Researcher: The target is an Rrf2 family transcriptional regulator from Melissococcus plutonius: MKFNNSFIQSIGIIMILAKLPDDGALKSQEISQRMNVSHSYLLKIAKKLKDAELINSIASKTGGYVLNKSVDKISFLDILHATEGKNSFIEGIDFHPIDSIVSSNETVEEKRIVIRNIFSEAEKNYKDILNNHYISEIISQ

The starting design is a 65-residue minibinder: SNEEFAKNLASMLQDAINDIEELLAKVNFGDSESIETFRSELEDELSFLREVLDYIDEYVKKLQQ

The two are predicted to dock like this:
């Protein structure tokens, strides 16, 4: 589950880039050093953020990455979608094994539905929270 | 197996809990008025996930008896 951290690391990348002066950019190696992650892992994350048009690479004296959107237009959900995709992260979980866990006083189908609904509610609540908040909220002027 | 499945669900929940805890650390550096709402919403979600995790952990213990 270490790949679930790409969302959190992407927030860090965007915060670093948001603090750059207007004509500044950072090379991928410098970003990976500041974040204490491998350079290859950073490149994988940066590709996802570029593909989602949240960051861009530029040719300059220093080269590197810059933001492609204002921080007041980047929701936390935009970052989650860029790094993990738009599909439900509980999609594809087979809840049928829970059928054999069910207590004797409830139908197997009822327990499976309840557990599936709990996980779906957790995901929906989390995504709704992220969609209502923007990166500008955590950036000091 | 049922035990393996339950342990996988618990691992998923623990990863989500860890991600929300790290996000809370970043949110706590913000200074906008909306930050209090965002923090409170994340803390409520964290509390919910911890309750579900406790339930699954107790179930796993029963399977090991």

Where do they meet?

Modeller: The binder's two helices cover a largely hydrophobic surface that includes target F76, F89, I93, F119, Y126 and I129. Its connecting loop lies near target E137 and I138. All structures and outcomes here are computed, so real binding may differ. Each candidate is compared with the reference, the best design so far.

Researcher: Does G30→I, in the binder's loop, leave binding intact?

Modeller: No, it impairs predicted binding. G30 only grazes target E137 and I138. Isoleucine rests against I138, but binder V27 loses that contact, S34 loses its hydrogen bond to target E137, and F38 leaves target L130. The loop may need glycine's flexibility.

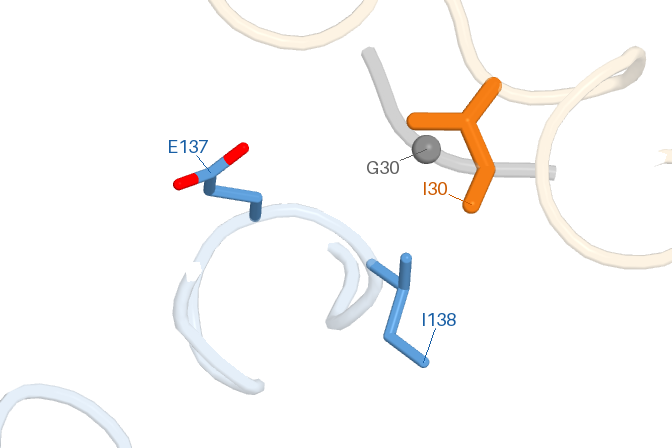
G30→I beside target E137 and I138, with the old side chain gray, the new one orange and target residues blue. Dashes in these pictures mark polar contacts in a single prediction; a bond that most other predictions lack is treated as absent in the text.

Researcher: I need a binder at least as good as the reference. Does N2→E with E45→H clear that bar?

Modeller: Yes, it is predicted to surpass it, and becomes the reference. In helix 2, E45 barely reaches target A122, Y126 and I129, whereas histidine packs against all three. Position 2, in helix 1, stays peripheral, though now near target R112. The ring plausibly suits this nonpolar patch better than a carboxylate, but neither edit is isolated.

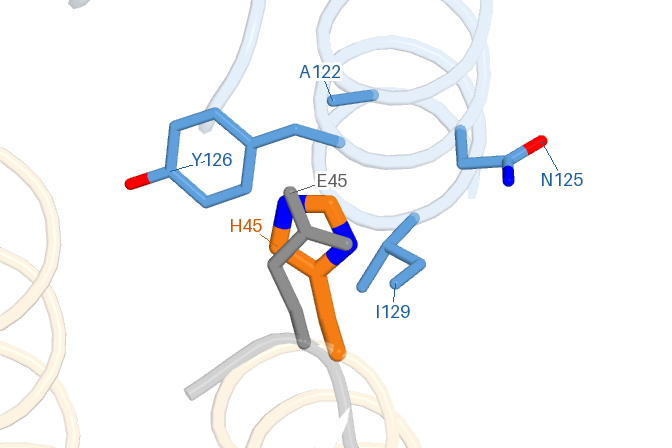
E45→H with target A122, N125, Y126 and I129.

Researcher: With A16→I and H45→T, would the binder hold on more firmly?

Modeller: No, less firmly, the model suggests. A16, in helix 1, has no steady contact, and isoleucine reaches target F89. But threonine only brushes target Y126 and I129, where histidine was well seated, and binder L42 loses I129. Either edit could be responsible.

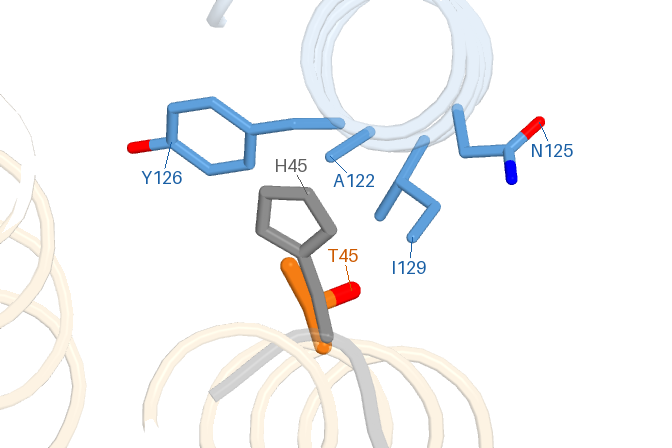
H45→T with target A122, N125, Y126 and I129.

Researcher: Which direction does binding move with D31→V?

Modeller: Sharply downward in the prediction, with no reliable pose. Binder D31 has no lasting target contact, so contacts don't explain it. Aspartate may help shape the loop.

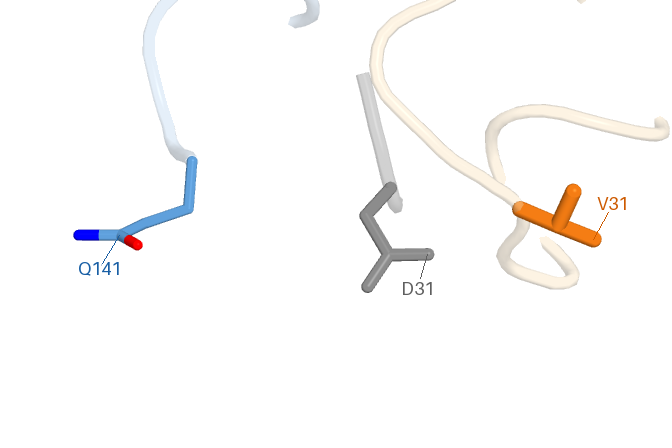
D31→V overlaid on the reference pose, with target Q141.

Researcher: How do K26→R and F38→I alter recognition of the target?

Modeller: Predicted recognition worsens greatly, leaving no convincing complex. K26, in helix 1, touches target I8, while F38, in helix 2, sits among target F76, I129, L130 and H133. Isoleucine probably cannot fill the ring's space, though arginine may contribute too.

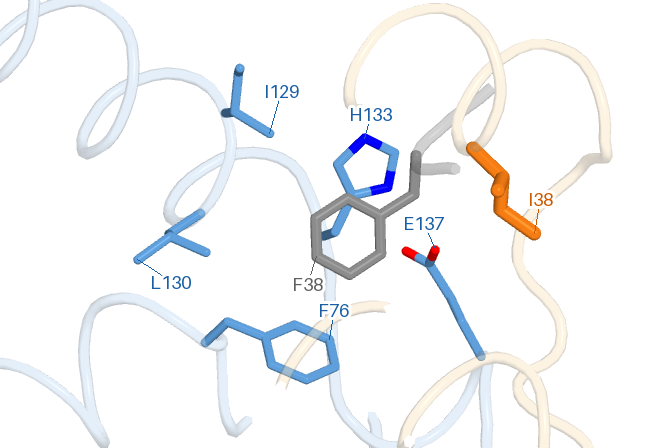
F38→I overlaid on the reference pose, with target F76, I129, L130, H133 and E137.

Researcher: Does binding survive F5→T with V52→W?

Modeller: No, it is predicted to suffer badly. In helix 1, F5 lies against target I93 and F95, while threonine contacts I98 instead, and binder L9 also loses I93. In helix 2, tryptophan keeps valine's contact with target I118 and adds F119. New contacts appear elsewhere too, but may not make up for the missing phenyl ring.

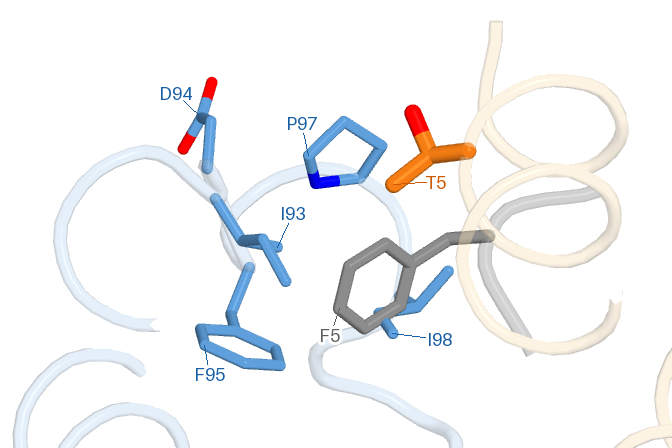
F5→T with target I93, D94, F95, P97 and I98.

Researcher: Does H45→E with F48→Y at least match the reference?

Modeller: No, its predicted binding falls short. Of histidine's three target partners, glutamate keeps only Y126, which binder L42 loses. Tyrosine at 48 meets target A122 just as phenylalanine does. That points toward position 45, without clearing the added hydroxyl.

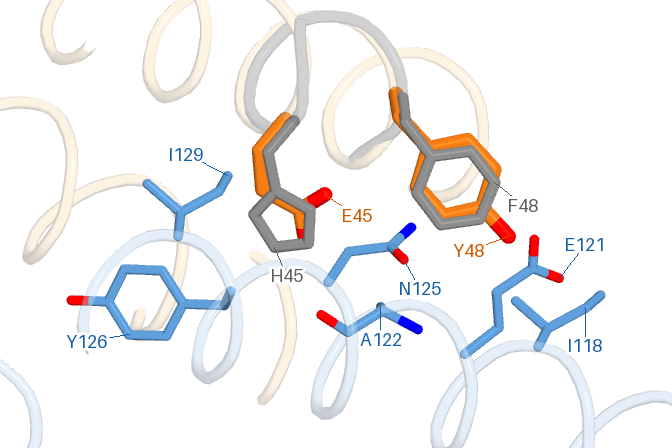
H45→E and F48→Y with target I118, E121, A122, N125, Y126 and I129.

Researcher: Would A16→L alone give a firmer hold?

Modeller: No, a looser one is expected. Leucine reaches target F89 and Y126, which alanine does not, while binder L42 loses Y126. Hydrophobic bulk alone seems a poor match here.

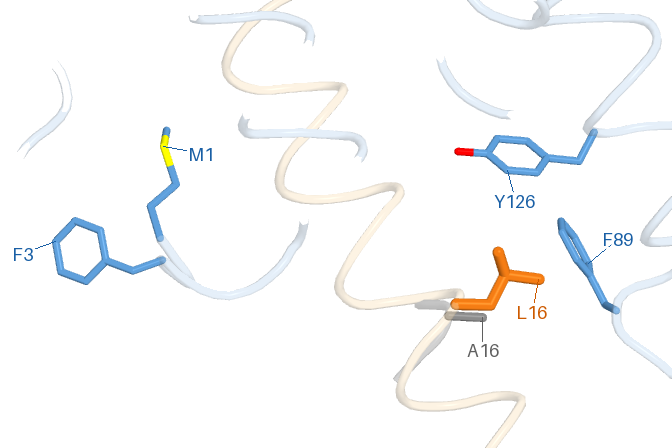
A16→L with target M1, F3, F89 and Y126.

Researcher: Which way does binding go when A16→L comes with T37→H?

Modeller: Steeply downward, by prediction, and the binder cannot be placed reliably. T37, in helix 2, normally touches target H133, and a ring might crowd it. Leucine alone costs less, which suggests histidine adds to the damage.

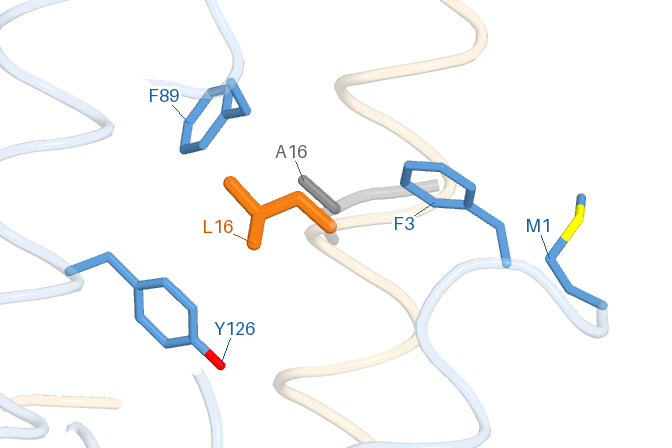
A16→L with target M1, F3, F89 and Y126.

Researcher: What do L42→Y and L49→S do to recognition?

Modeller: It deteriorates severely in the model, with no trustworthy pose. In helix 2, L42 nestles against target Y126 and I129, while L49 only skims target A122. Tyrosine may be too large, or serine may weaken the binder's own hydrophobic core.

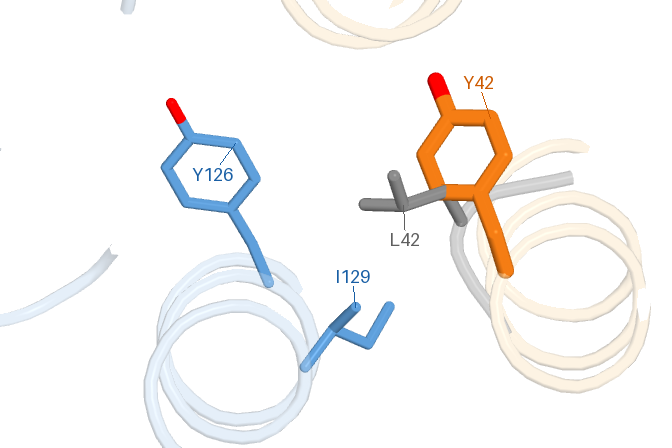
L42→Y with target Y126 and I129.

Researcher: Does S32→A leave binding intact?

Modeller: No, predicted binding is heavily impaired, and no dependable complex emerges. This binder loop serine has no steady target contact in the reference, so the cause is unclear. Its hydroxyl might stabilise the turn into helix 2.

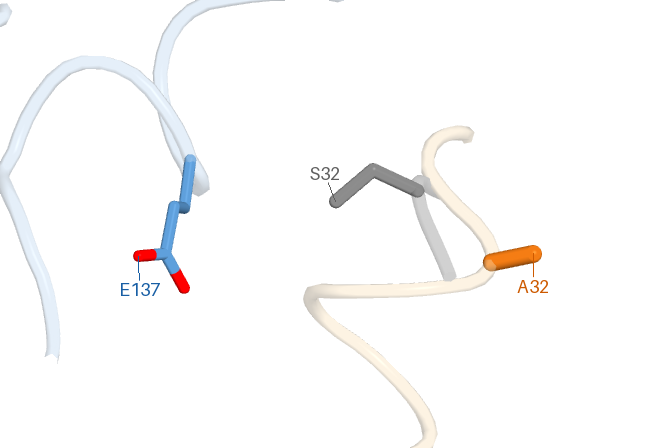
S32→A overlaid on the reference pose, with target E137.

Researcher: Is A16→R at least as good as the reference?

Modeller: Yes, it is predicted to be better, and becomes the reference. Where alanine makes no contact, arginine lies against target F89 and Y126 and forms a salt bridge with target E84. Leucine reaches the same rings, and both cost binder L42 its Y126 contact, so the charged tip probably makes the difference. The gain comes despite binder D19 now lying near the like-charged E84.

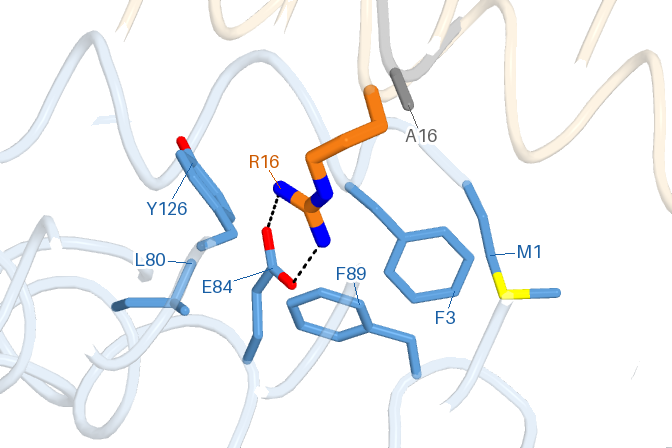
A16→R with target M1, F3, L80, E84, F89 and Y126.

Researcher: Would L9→Q with L23→I tighten the grip?

Modeller: No, the modelled grip is far weaker. Both sit in helix 1. Glutamine keeps target F119 but trades I93 for I115, placing a polar amide among hydrophobic groups. Position 23 moves from target F76 to F7 and I8. Binder K26 also loses target I11, and Y55 its hydrogen bond to target K111. The two effects cannot be separated.

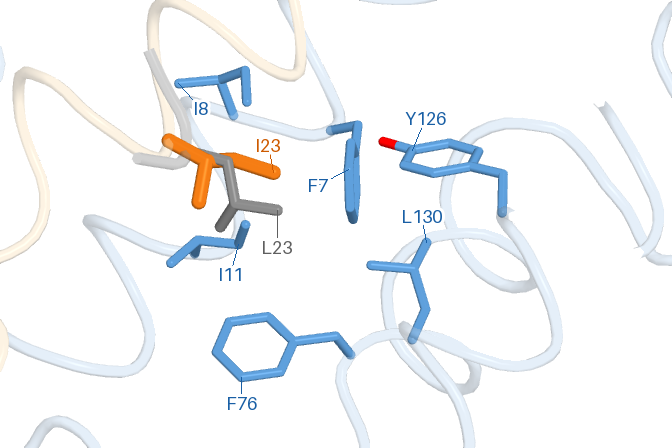
L23→I with target F7, I8, I11, F76, Y126 and L130.

Researcher: Which direction does binding take with R16→A and H45→E?

Modeller: Far downward, in the prediction. Alanine gives up the salt bridge to target E84 and the packing against F89 and Y126. Glutamate still contacts target Y126 and I129, but exchanges A122 for N125. The large drop fits arginine's earlier benefit, with the lost histidine possibly adding to it.

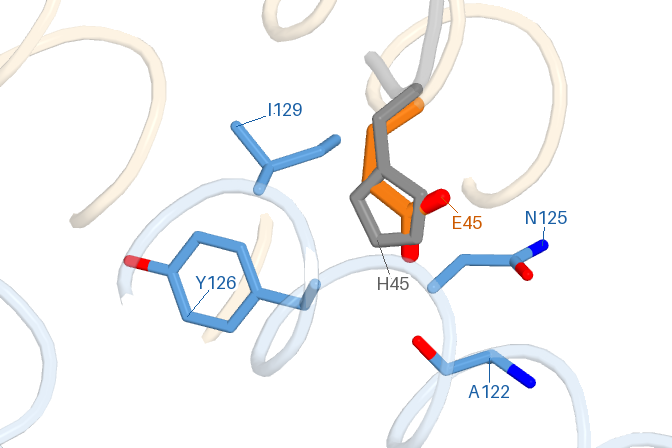
H45→E with target A122, N125, Y126 and I129.

Researcher: How is recognition affected by F5→L and L23→R?

Modeller: It is predicted to be much worse, without a credible pose. In the reference, F5 contacts target I93, F95 and R112, and L23 contacts target F76. Leucine offers less surface than the ring, and arginine brings a charge to a nonpolar spot. Either could be costly.

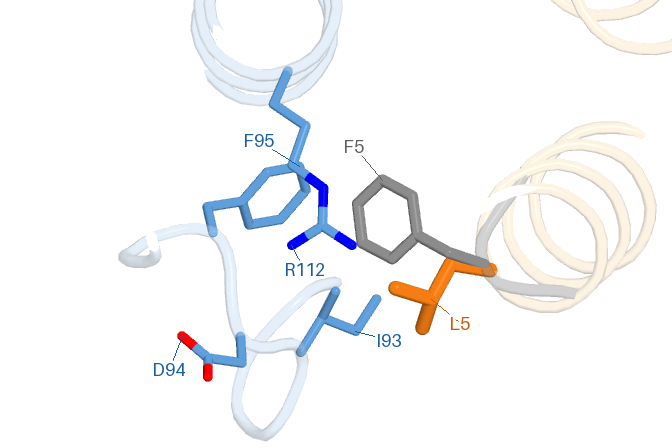
F5→L overlaid on the reference pose, with target I93, D94, F95 and R112.

Researcher: Is binding preserved with K26→F and H45→E?

Modeller: Yes, predicted binding is essentially untouched, and the reference stays. Lysine touches only target I11, whereas phenylalanine spreads across I8, I11, G12, M15 and I138. Glutamate at 45 loses target A122, and binder F38 loses target L130. A gain at 26 may offset a loss at 45, though that is an inference.

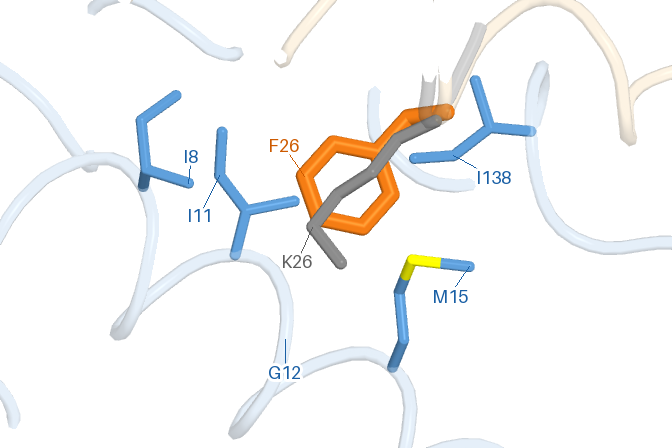
K26→F with target I8, I11, G12, M15 and I138.

Researcher: Does E41→A measure up to the reference?

Modeller: No, it is predicted to fall far short, with no well-defined complex. E41, in helix 2, leans on target I129 and hydrogen bonds to target H133. Alanine lacks both the reach and the acceptor, so these contacts probably matter.

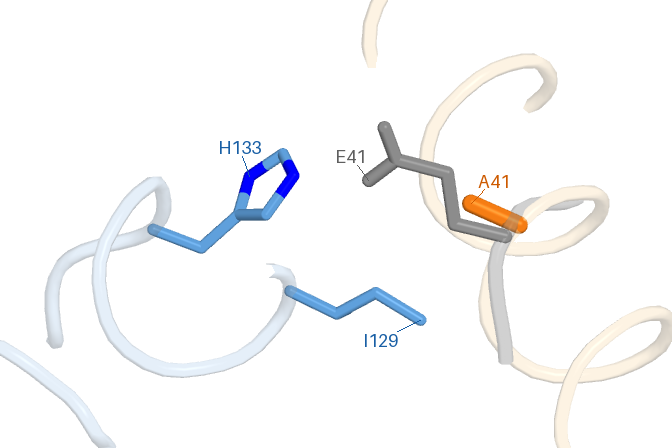
E41→A overlaid on the reference pose, with target I129 and H133.

Researcher: With L9→M, would the binder hold on more firmly?

Modeller: No, about as firmly as before, by prediction, so leucine stays. Methionine keeps target I93 and F119 and adds F95 and I115. This hydrophobic patch seems to accept either side chain, without rewarding the extra reach.

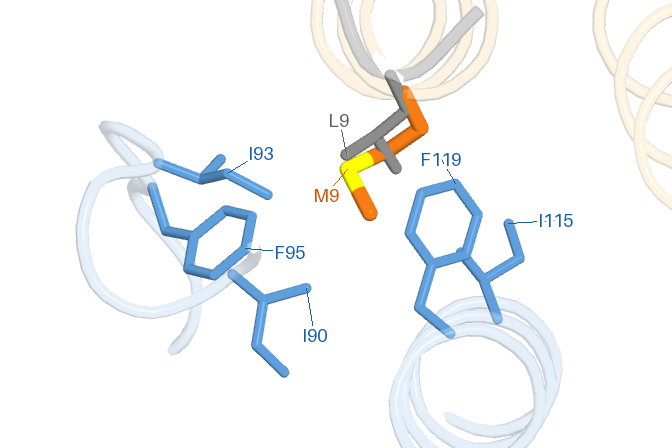
L9→M with target I90, I93, F95, I115 and F119.

Researcher: Which design is best overall?

Modeller: The one carrying N2→E, A16→R and E45→H: SEEEFAKNLASMLQDRINDIEELLAKVNFGDSESIETFRSELEDHLSFLREVLDYIDEYVKKLQQ

It is predicted to bind far better than the start, with a confidently modelled interface. In this complex, binder E2 forms a salt bridge with target R112, and binder S32 hydrogen bonds to the backbone of target E137, which may bear on that serine's sensitivity.

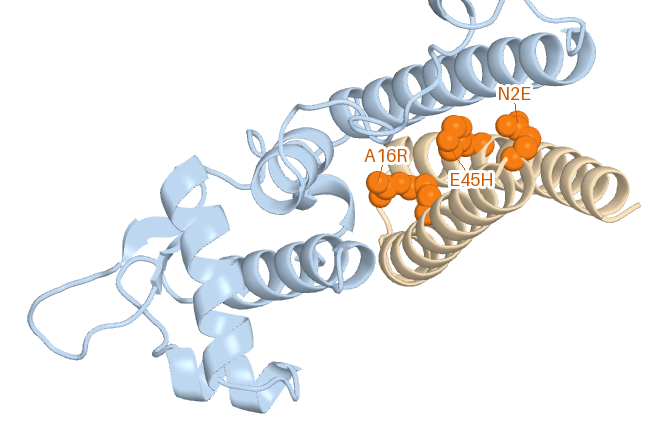
The whole final complex, with the target pale blue, the binder pale orange and side chains that differ from the start as orange spheres.

Researcher: So what does this target want from a binder?

Modeller: The predictions favor a hydrophobic face with well-placed polar partners. Single edits support arginine at binder position 16, reaching target E84, and glutamate at 41, meeting target H133. Position 9 takes leucine or methionine against target I93 and F119.

Paired edits give less certain support for phenylalanine at 5, against target I93 and F95, and at 38, among target F76, I129 and L130. They also favor leucine at 23 and 42, and histidine at 45 over target A122, Y126 and I129. Phenylalanine at 26 remains a possibility.

The predictions argue against purely hydrophobic bulk at 16, shrinking the aromatic anchors, and putting polar groups at 9 or 23. They also favor keeping the binder's G30, D31 and S32, since each loop substitution tried lowers predicted binding, even where there is little direct contact to lose.